# A minibinder for a Pseudovibrio acetyltransferase

A loop glutamate stands out on this target, a GNAT-family acetyltransferase from Pseudovibrio: it lies among other acidic residues, within reach of both helices of a 68-residue minibinder.

Target sequence: MDNTAPSTRTDFFTRKTQRNDVGELLALLNQIIESGGISALEKPLNKAEFISWFLEAEILESSVCAIDRETGEPLGFQTVSHFGDIPADWVDIGTFVKPGIQTRGIGSALFKATLAALDGKGMVAINATIRADNTGGLAYYRSCGFQDYKVLKNARLSDGTLIDKICKRYDFV

Starting binder: MSSSSADDRRRMLLRRLERLLEAMEEFARIVEKQRRNGDGDGSLTEDDIESKMRIQHRRAERILRGLA

A model of the two together, with the target as the first chain:
């Protein structure tokens, strides 16, 4: 049951990411990275890396954000893009939610908005690649209807640490 | 998928190819400007340039394979 959940009533809304959001979303992303390695991104981005990310905008299919109604602050965002070694008719998903607010239903609302944005675009599937120790991320994508399809054994992090990553897929029906 | 989903997929792949070619042109302009003017905030190393070129070519190959 994903409609009219109490946690999504009036305290935030989702919308497409806009150009003016970029600074705040970069700051949110770097906050998540700095809080510890539960995301696929392992270190904060500097300005040069941020500019390089814009050069990959041609692969971005959707970016949506969740906005706090009282403060106007972004609480999270979700992107789908043709990043990585995936088929040309798939997209890869990244989900970034501010730490400490998991019970507000933000991730579910972001995914609903992402599915709406992809409707009619000809995508076959959405790939999610999640660190095996990211139990919250694994549970989130399972709750969205993603299913495991591959394990990347002993993936090397930038600090040399080896960790398994779980690949999950969501197939459009 | 709807009976028109194959058409949607093909149009999406063709649009991607067009955008990728435009991005490759823009990237070439950025590299040329950097080499003429030297470094600044946002400059790319030679390894970064080679890596991005390789990625762009691989993306083109996947798109073309999907169109075949």
């Amino acid at each position: 049951m994903d409609n009219t959940a109490p946690s999504t009533r009036t305290d935030f809304f989702t919308r497409k990411t806009q150009r003016n959001d970029v600074g705040e979303l970069l700051a949110l992303l770097n906050q998540i990275i700095e809080s510890g390695g539960i995301s696929a991104l392992e270190k904060p981005l500097n300005k040069a890396e941020f500019i390089s990310w814009f050069l990959e905008a041609e692969i971005l299919e959707s970016s949506v954000c969740a906005i706090d109604r009282e403060t106007g602050e972004p609480l999270g965002f979700q992107t789908v893009s043709h990043f990585g070694d995936i088929p040309a008719d798939w997209v890869d998903i990244g989900t970034f939610v501010k730490p400490g607010i998991q019970t507000r239903g933000i991730g579910s609302a972001l995914f609903k908005a992402t599915l709406a944005a992809l409707d009619g675009k000809g995508m076959v599937a959405i790939n999610a690649t999640i660190r095996a120790d990211n139990t919250g991320g694994l549970a989130y994508y399972r709750s969205c209807g993603f299913q495991d399809y591959k394990v990347l054994k002993n993936a090397r992090l930038s600090d040399g640490t080896l960790i398994d990553k779980i690949c999950k897929r969501y197939d459009f029906v | 998928m709807s009976s028109s989903s194959a058409d949607d997929r093909r149009r999406m792949l063709l649009r991607r190819l067009e955008r990728l070619l435009e991005a490759m042109e823009e990237f070439a302009r950025i590299v040329e400007k950097q080499r003429r003017n030297g470094d600044g905030d946002g400059s790319l190393t030679e390894d970064d340039i080679e890596s991005k070129m390789r990625i762009q070519h691989r993306r083109a190959e996947r798109i073309l394979r999907g169109l075949a």

All structures and outcomes here come from computation, and none has been checked by experiment. Each candidate makes its swaps in the working design, the best binder so far, and is compared with it.

## The helices and the acidic surface

On helix 2, binder Arg59 forms salt bridges with target Glu56 and Glu58 and rests against Ile59. What does glutamine in place of Arg59 do?

Prediction: Predicted affinity falls, and the candidate has no reliable pose. Glutamine is polar but neutral, so it probably makes a poorer partner for the glutamates.

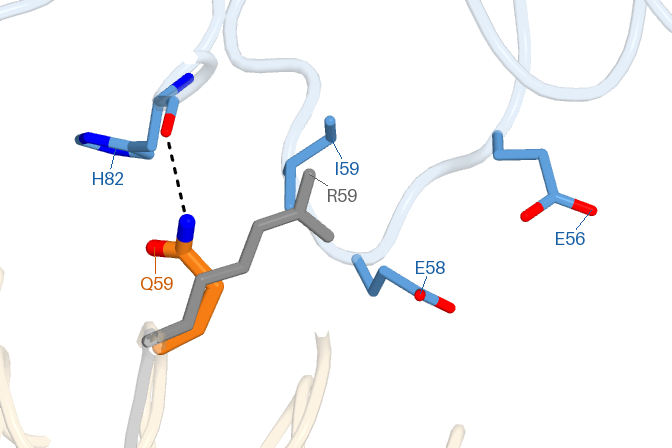
Glutamine in place of Arg59, with the old side chain gray, the new one orange, and target Glu56, Glu58, Ile59 and His82 blue. In every panel, a dashed line is a polar contact in that particular model; the text goes by what most predictions agree on, which may be fewer bonds.

On helix 1, binder Phe27 leans on target Leu55, while binder Ile30 makes no lasting contact. What follows from valine in place of Phe27 with tryptophan in place of Ile30?

Prediction: The pair lowers predicted affinity. The binder's placement becomes uncertain, and the effects of the swaps cannot be separated.

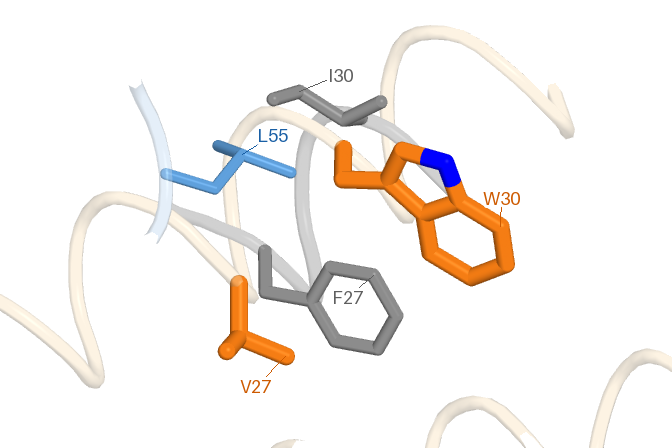
Valine in place of Phe27 and tryptophan in place of Ile30, overlaid on the working design's pose near target Leu55.

Early in helix 1, binder Arg9 lies against target Asp89 and pairs with its charge. How does glutamine in place of Arg9 fare?

Prediction: There is a fall in predicted affinity, with no clear binding pose. The likely cost is the salt bridge, which a neutral amide cannot form.

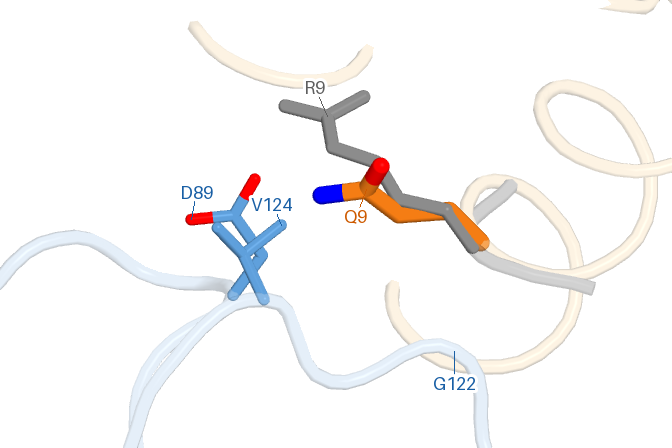
Glutamine in place of Arg9, overlaid on the working design's pose beside target Asp89, Gly122 and Val124.

Binder Arg62, on helix 2, makes a salt bridge with target Asp85. What happens with phenylalanine in place of Arg62?

Prediction: Predicted affinity drops. No dependable pose shows why, though a rigid aromatic ring may fit poorly against this target loop.

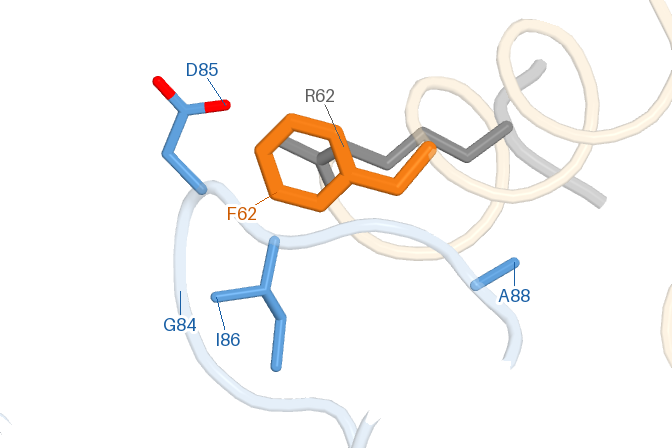
Phenylalanine in place of Arg62, with target Gly84, Asp85, Ile86 and Ala88.

From helix 1, binder Arg19 touches target Glu58 and forms a salt bridge with Glu61 on a target strand. What about isoleucine in place of Arg19?

Prediction: This swap reduces predicted affinity and leaves the pose unresolved. Short, branched and uncharged, isoleucine presumably cannot replace arginine's reach toward the carboxylate.

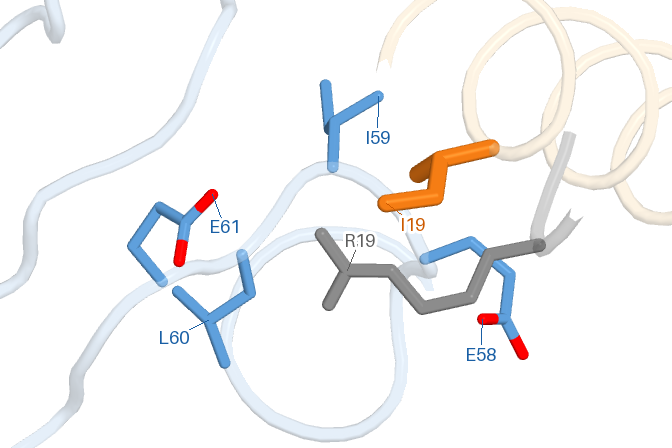
Isoleucine in place of Arg19, with target Glu58, Ile59, Leu60 and Glu61.

Binder Phe27 still meets target Leu55. What does leucine in place of Phe27 do?

Prediction: Predicted affinity holds about level, and the starting binder remains the working design. The leucine has no steady partner on the target. Binder Met12 gains contact with target Lys121, while binder Arg19 stops resting on target Glu58. The aromatic contact at position 27 appears dispensable.

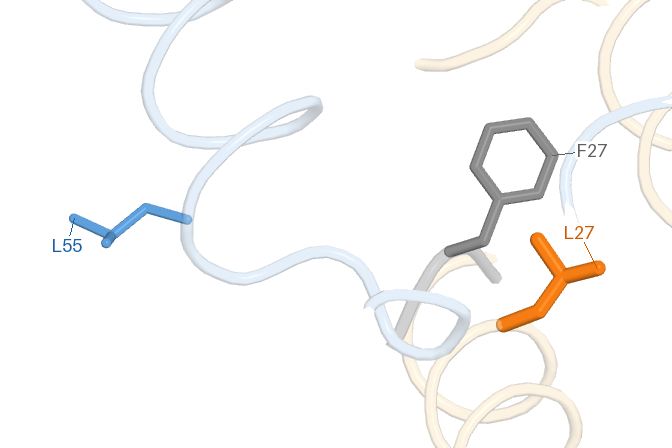
Leucine in place of Phe27, near target Leu55.

Binder Leu13, on helix 1, sits against target Ala88, and binder Arg62 pairs with target Asp85. How does valine in place of Leu13 fare alongside tryptophan in place of Arg62?

Prediction: Predicted affinity declines, and no convincing pose emerges. Valine is shorter and less suited to a helix, while tryptophan may crowd the loop. Either could be responsible.

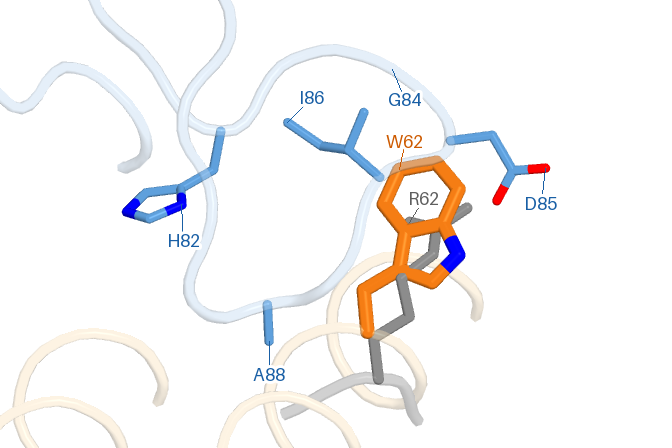
Tryptophan in place of Arg62, overlaid on the working design's pose near target His82, Asp85, Ile86 and Ala88.

## The start of helix 1 and the central arginines

Binder Ser5, near the start of helix 1, has no regular contact with the target. What comes of lysine in place of Ser5?

Prediction: Predicted affinity rises, and Lys5 joins the working design. It donates a hydrogen bond to the backbone of target Val173, the last residue of that chain. Its length probably spans a gap that serine cannot.

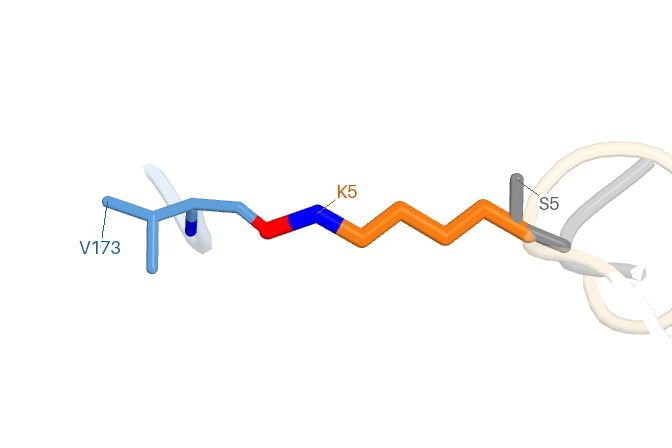
Lysine in place of Ser5, with target Val173.

Gly40, in the binder's loop, has no steady target partner, whereas binder Arg59 engages target Glu56, Glu58 and Ile59. What is the effect of lysine in place of Gly40 plus lysine in place of Arg59?

Prediction: Predicted affinity falls sharply, with no trustworthy pose. Position 59 keeps its charge, so arginine's broad, hydrogen-bonding guanidinium group may matter there. However, the loss of a flexible loop glycine could also explain the result.

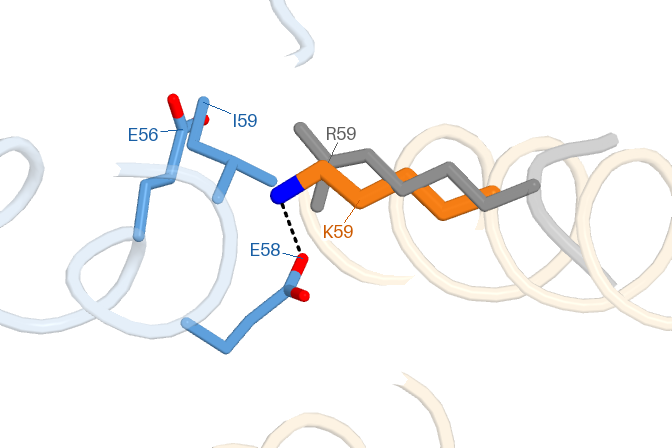
Lysine in place of Arg59, with target Glu56, Glu58 and Ile59.

On helix 1, binder Arg16 lies against target His82 and hydrogen-bonds to the backbone of Ala88, while binder Arg19 meets target Glu58 and Glu61. What happens with lysine in place of Arg16 and valine in place of Arg19?

Prediction: A large fall in predicted affinity follows, and the pose is uncertain. Lysine may miss the backbone bond and valine cannot form a salt bridge, but the share of each is unknown.

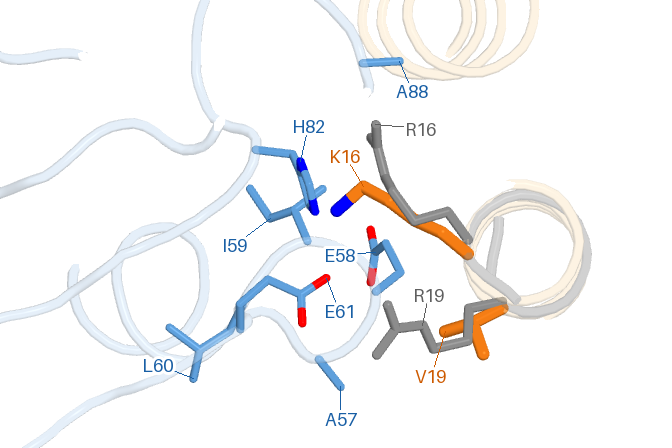
Lysine in place of Arg16 and valine in place of Arg19, overlaid on the working design's pose near target Glu58, Glu61, His82 and Ala88.

Binder Asp8, on helix 1, only grazes the target loop of Gly120, Lys121 and Gly122. What does alanine in place of Asp8 bring?

Prediction: The swap raises predicted affinity and is carried forward. Ala8 touches the loop just as lightly, but neighbouring Arg9 now settles against target Gly122. Alanine may help by steadying the helix or by removing a negative charge near an acidic surface.

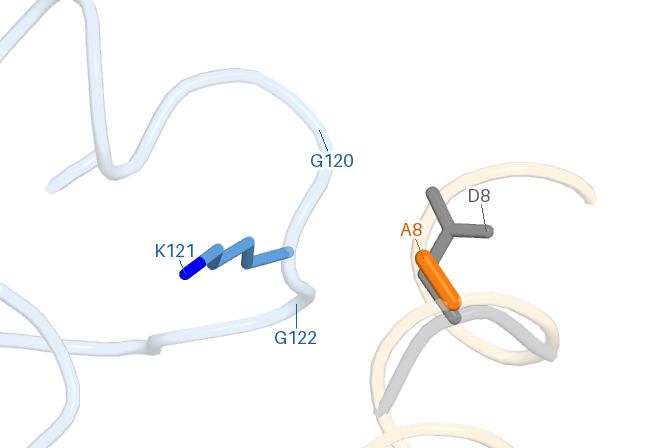
Alanine in place of Asp8, beside target Gly120, Lys121 and Gly122.

Binder Arg16 still reaches target His82 and the Ala88 backbone. How does asparagine in place of Arg16 compare?

Prediction: Predicted affinity drops steeply, and the binder cannot be placed with confidence. Asparagine can form hydrogen bonds, but probably lacks the length and charge this position needs.

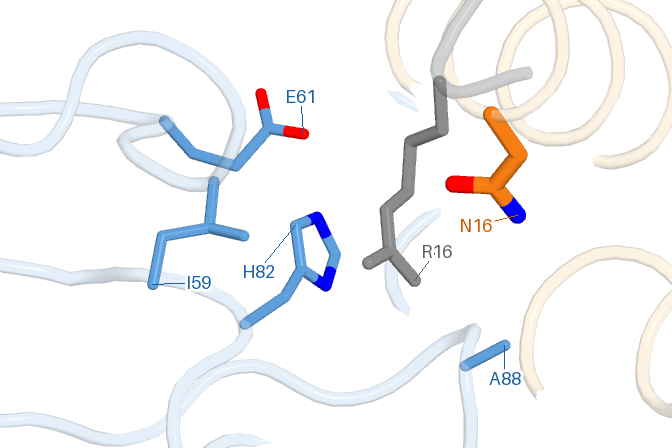
Asparagine in place of Arg16, overlaid on the working design's pose near target Ile59, Glu61, His82 and Ala88.

## Helix 2 and the target's acidic loops

In the working design, Lys52 on helix 2 forms a salt bridge with target Glu56, and binder Arg59 contacts target Glu56, Glu58 and Ile59. What results from glycine in place of Lys52 with glutamate in place of Arg59?

Prediction: Together they lower predicted affinity greatly. Gly52 has no lasting target contact, and Glu59 puts a negative charge close to target Glu58. Binder Arg62 also loses its packing against target Asp85. Repulsion, lost salt bridges and a helix loosened by glycine could all contribute.

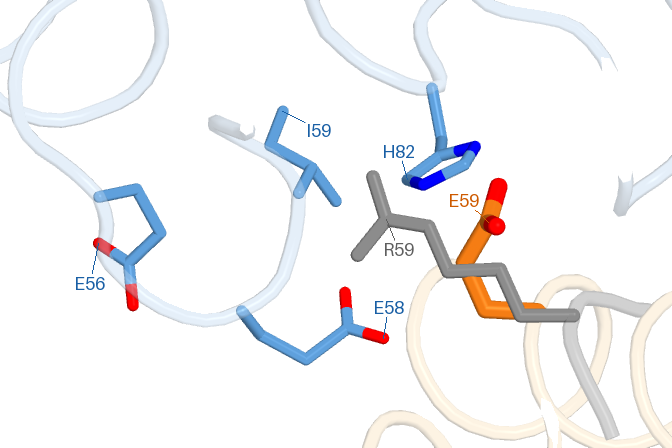
Glutamate in place of Arg59, with target Glu56, Glu58, Ile59 and His82.

Ser43, in the binder's loop, makes no stable target contact, while binder Arg62 rests on target Asp85 and pairs with its charge. What follows from aspartate in place of Ser43 and leucine in place of Arg62?

Prediction: Predicted affinity rises sharply, and both swaps enter the working design. Asp43 finds no steady partner, and Leu62 merely brushes target Asp85, Ile86 and Ala88. Elsewhere, binder Arg58 forms a salt bridge with target Asp85, while binder Leu13 and Leu20 gain packing against target Asp89 and Glu58, respectively. The helices may seat more snugly, though neither swap can be credited alone.

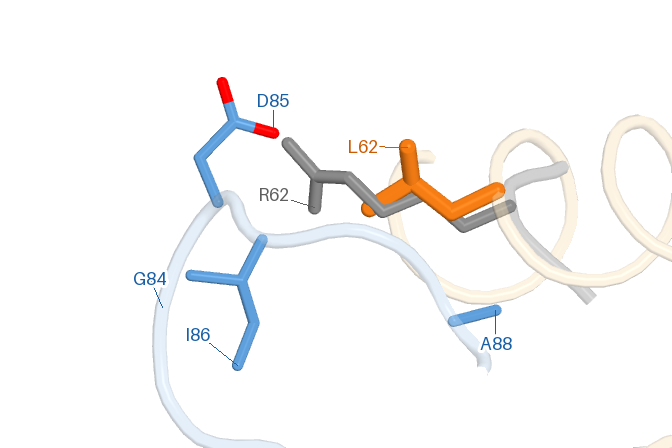
Leucine in place of Arg62, with target Gly84, Asp85, Ile86 and Ala88.

Binder Arg9 pairs with target Asp89 and touches Gly122, while binder Leu62 skims the target's Asp85 loop. What about glycine in place of Arg9 together with glycine in place of Leu62?

Prediction: The fall in predicted affinity is large, and no reliable pose remains. Glycine removes both side chains and tends to destabilize helices, so lost contacts and a looser fold are both plausible causes.

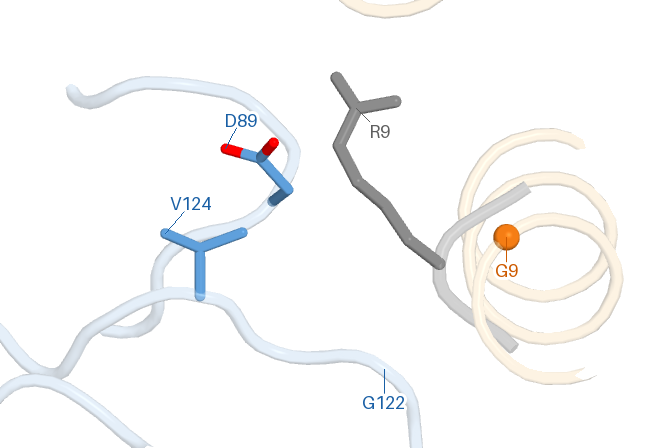
Glycine in place of Arg9, overlaid on the working design's pose beside target Asp89, Gly122 and Val124.

Binder Leu62 has only glancing contact with target Asp85, Ile86 and Ala88. What does tyrosine in place of Leu62 do?

Prediction: Predicted affinity falls a long way. Tyr62 hydrogen-bonds to target Asp85, and binder Arg19 gains hydrogen bonds to the backbone of target Glu58 and Leu60. However, binder Lys52 and Arg59 lose their salt bridges with target Glu56. Accommodating the ring may shift helix 2 at a cost the new bonds do not repay.

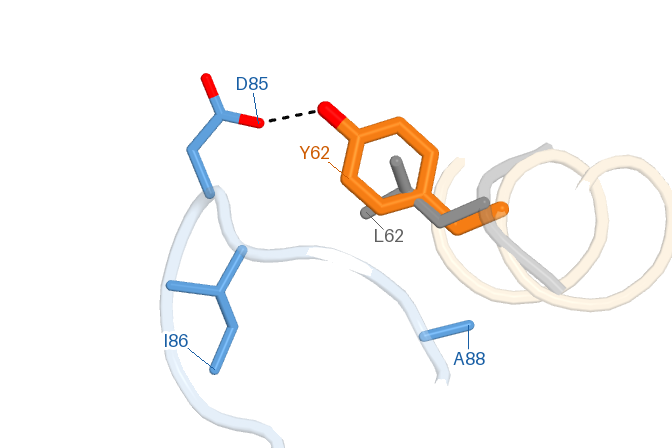
Tyrosine in place of Leu62, with target Asp85, Ile86 and Ala88.

## The connecting loop and the face of helix 1

Asp39 lies in the loop between the binder's helices, without any steady target contact. How does glycine in place of Asp39 fare?

Prediction: Predicted affinity is essentially unchanged, so the working design keeps Asp39. Glycine finds no partner either, and the position is probably too far from the target for its charge to matter.

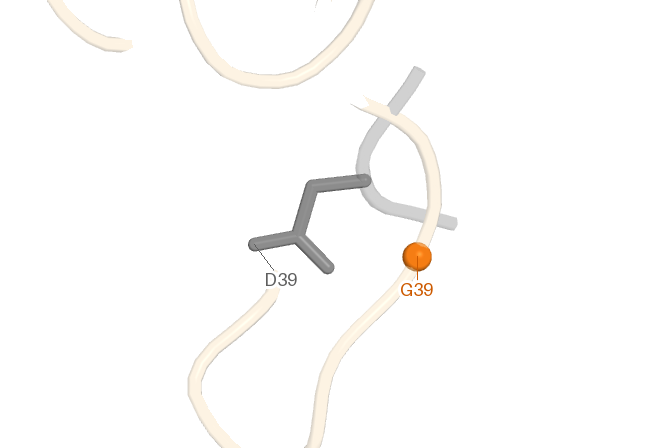
Glycine in place of Asp39, with no target residue near enough to show.

Binder Met12, on helix 1, nestles against target Asp89 and Met123. What happens with phenylalanine in place of Met12?

Prediction: Predicted affinity falls, and Met12 stays. The ring keeps those partners and adds target Glu61, His82, Lys121 and Gly122. Binder Arg9 gains contact with target Val124, and binder Arg15 and Arg19 hydrogen-bond to the target backbone at Lys121 and Leu60, respectively. Meanwhile, binder Lys5, Arg9 and Arg58 lose their respective links to target Val173, Gly122 and Asp85. The stiff ring may push the binder out of a fit that flexible methionine allows.

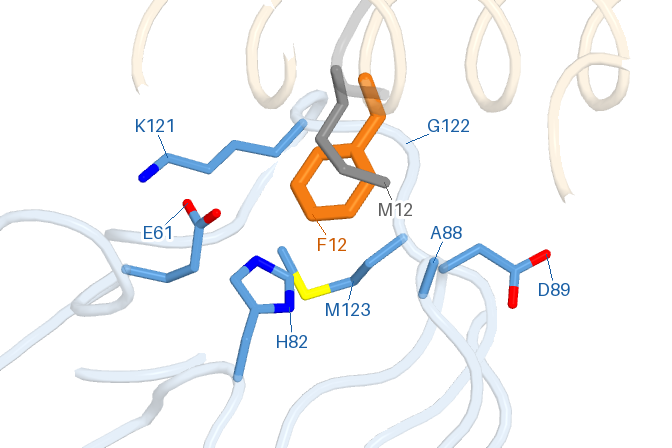
Phenylalanine in place of Met12, among target Glu61, His82, Ala88, Asp89, Lys121, Gly122 and Met123.

## The whole interface

The best design overall carries lysine in place of Ser5, alanine in place of Asp8, aspartate in place of Ser43 and leucine in place of Arg62. Its predicted affinity is far above that of the starting binder, and its interface is modelled with confidence.

Final binder: MSSSKADARRRMLLRRLERLLEAMEEFARIVEKQRRNGDGDGDLTEDDIESKMRIQHRRAELILRGLA

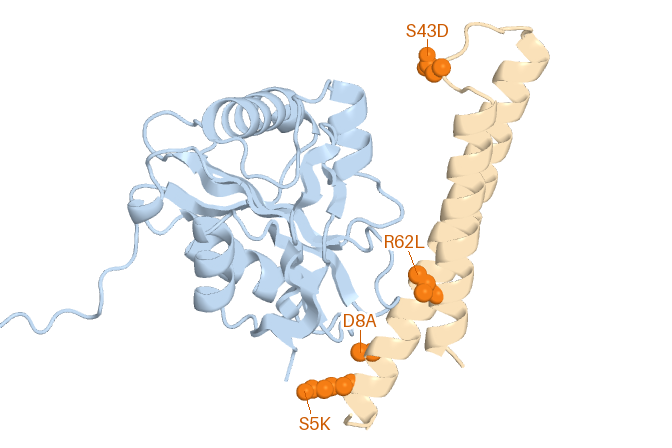
The final complex, with the target pale blue, the binder pale orange and the side chains that differ from the start as orange spheres.

The predictions favor long, positively charged side chains facing this acidic site. Single swaps support arginine at binder position 9 for target Asp89, at 16 for His82 and the Ala88 backbone, at 19 for Glu58 and Glu61, and at 59 for Glu56 and Glu58. Binder Arg15, Lys52 and Arg58 add modelled salt bridges, though none is tested alone.

Around these charges, the predictions favor lysine at binder position 5 to reach the target's chain end, alanine at 8, and methionine over phenylalanine at 12. Binder Leu13, Leu20 and Ala23 supply nonpolar packing, and Leu62 is favored in combination with Asp43. Positions 27 and 39 tolerate leucine and glycine, respectively.

The predictions argue against shortening or neutralizing the arginines at 9, 16, 19 and 59, placing an acid beside target Glu58, and putting aromatic rings at binder positions 12 or 62, even when those rings add contacts.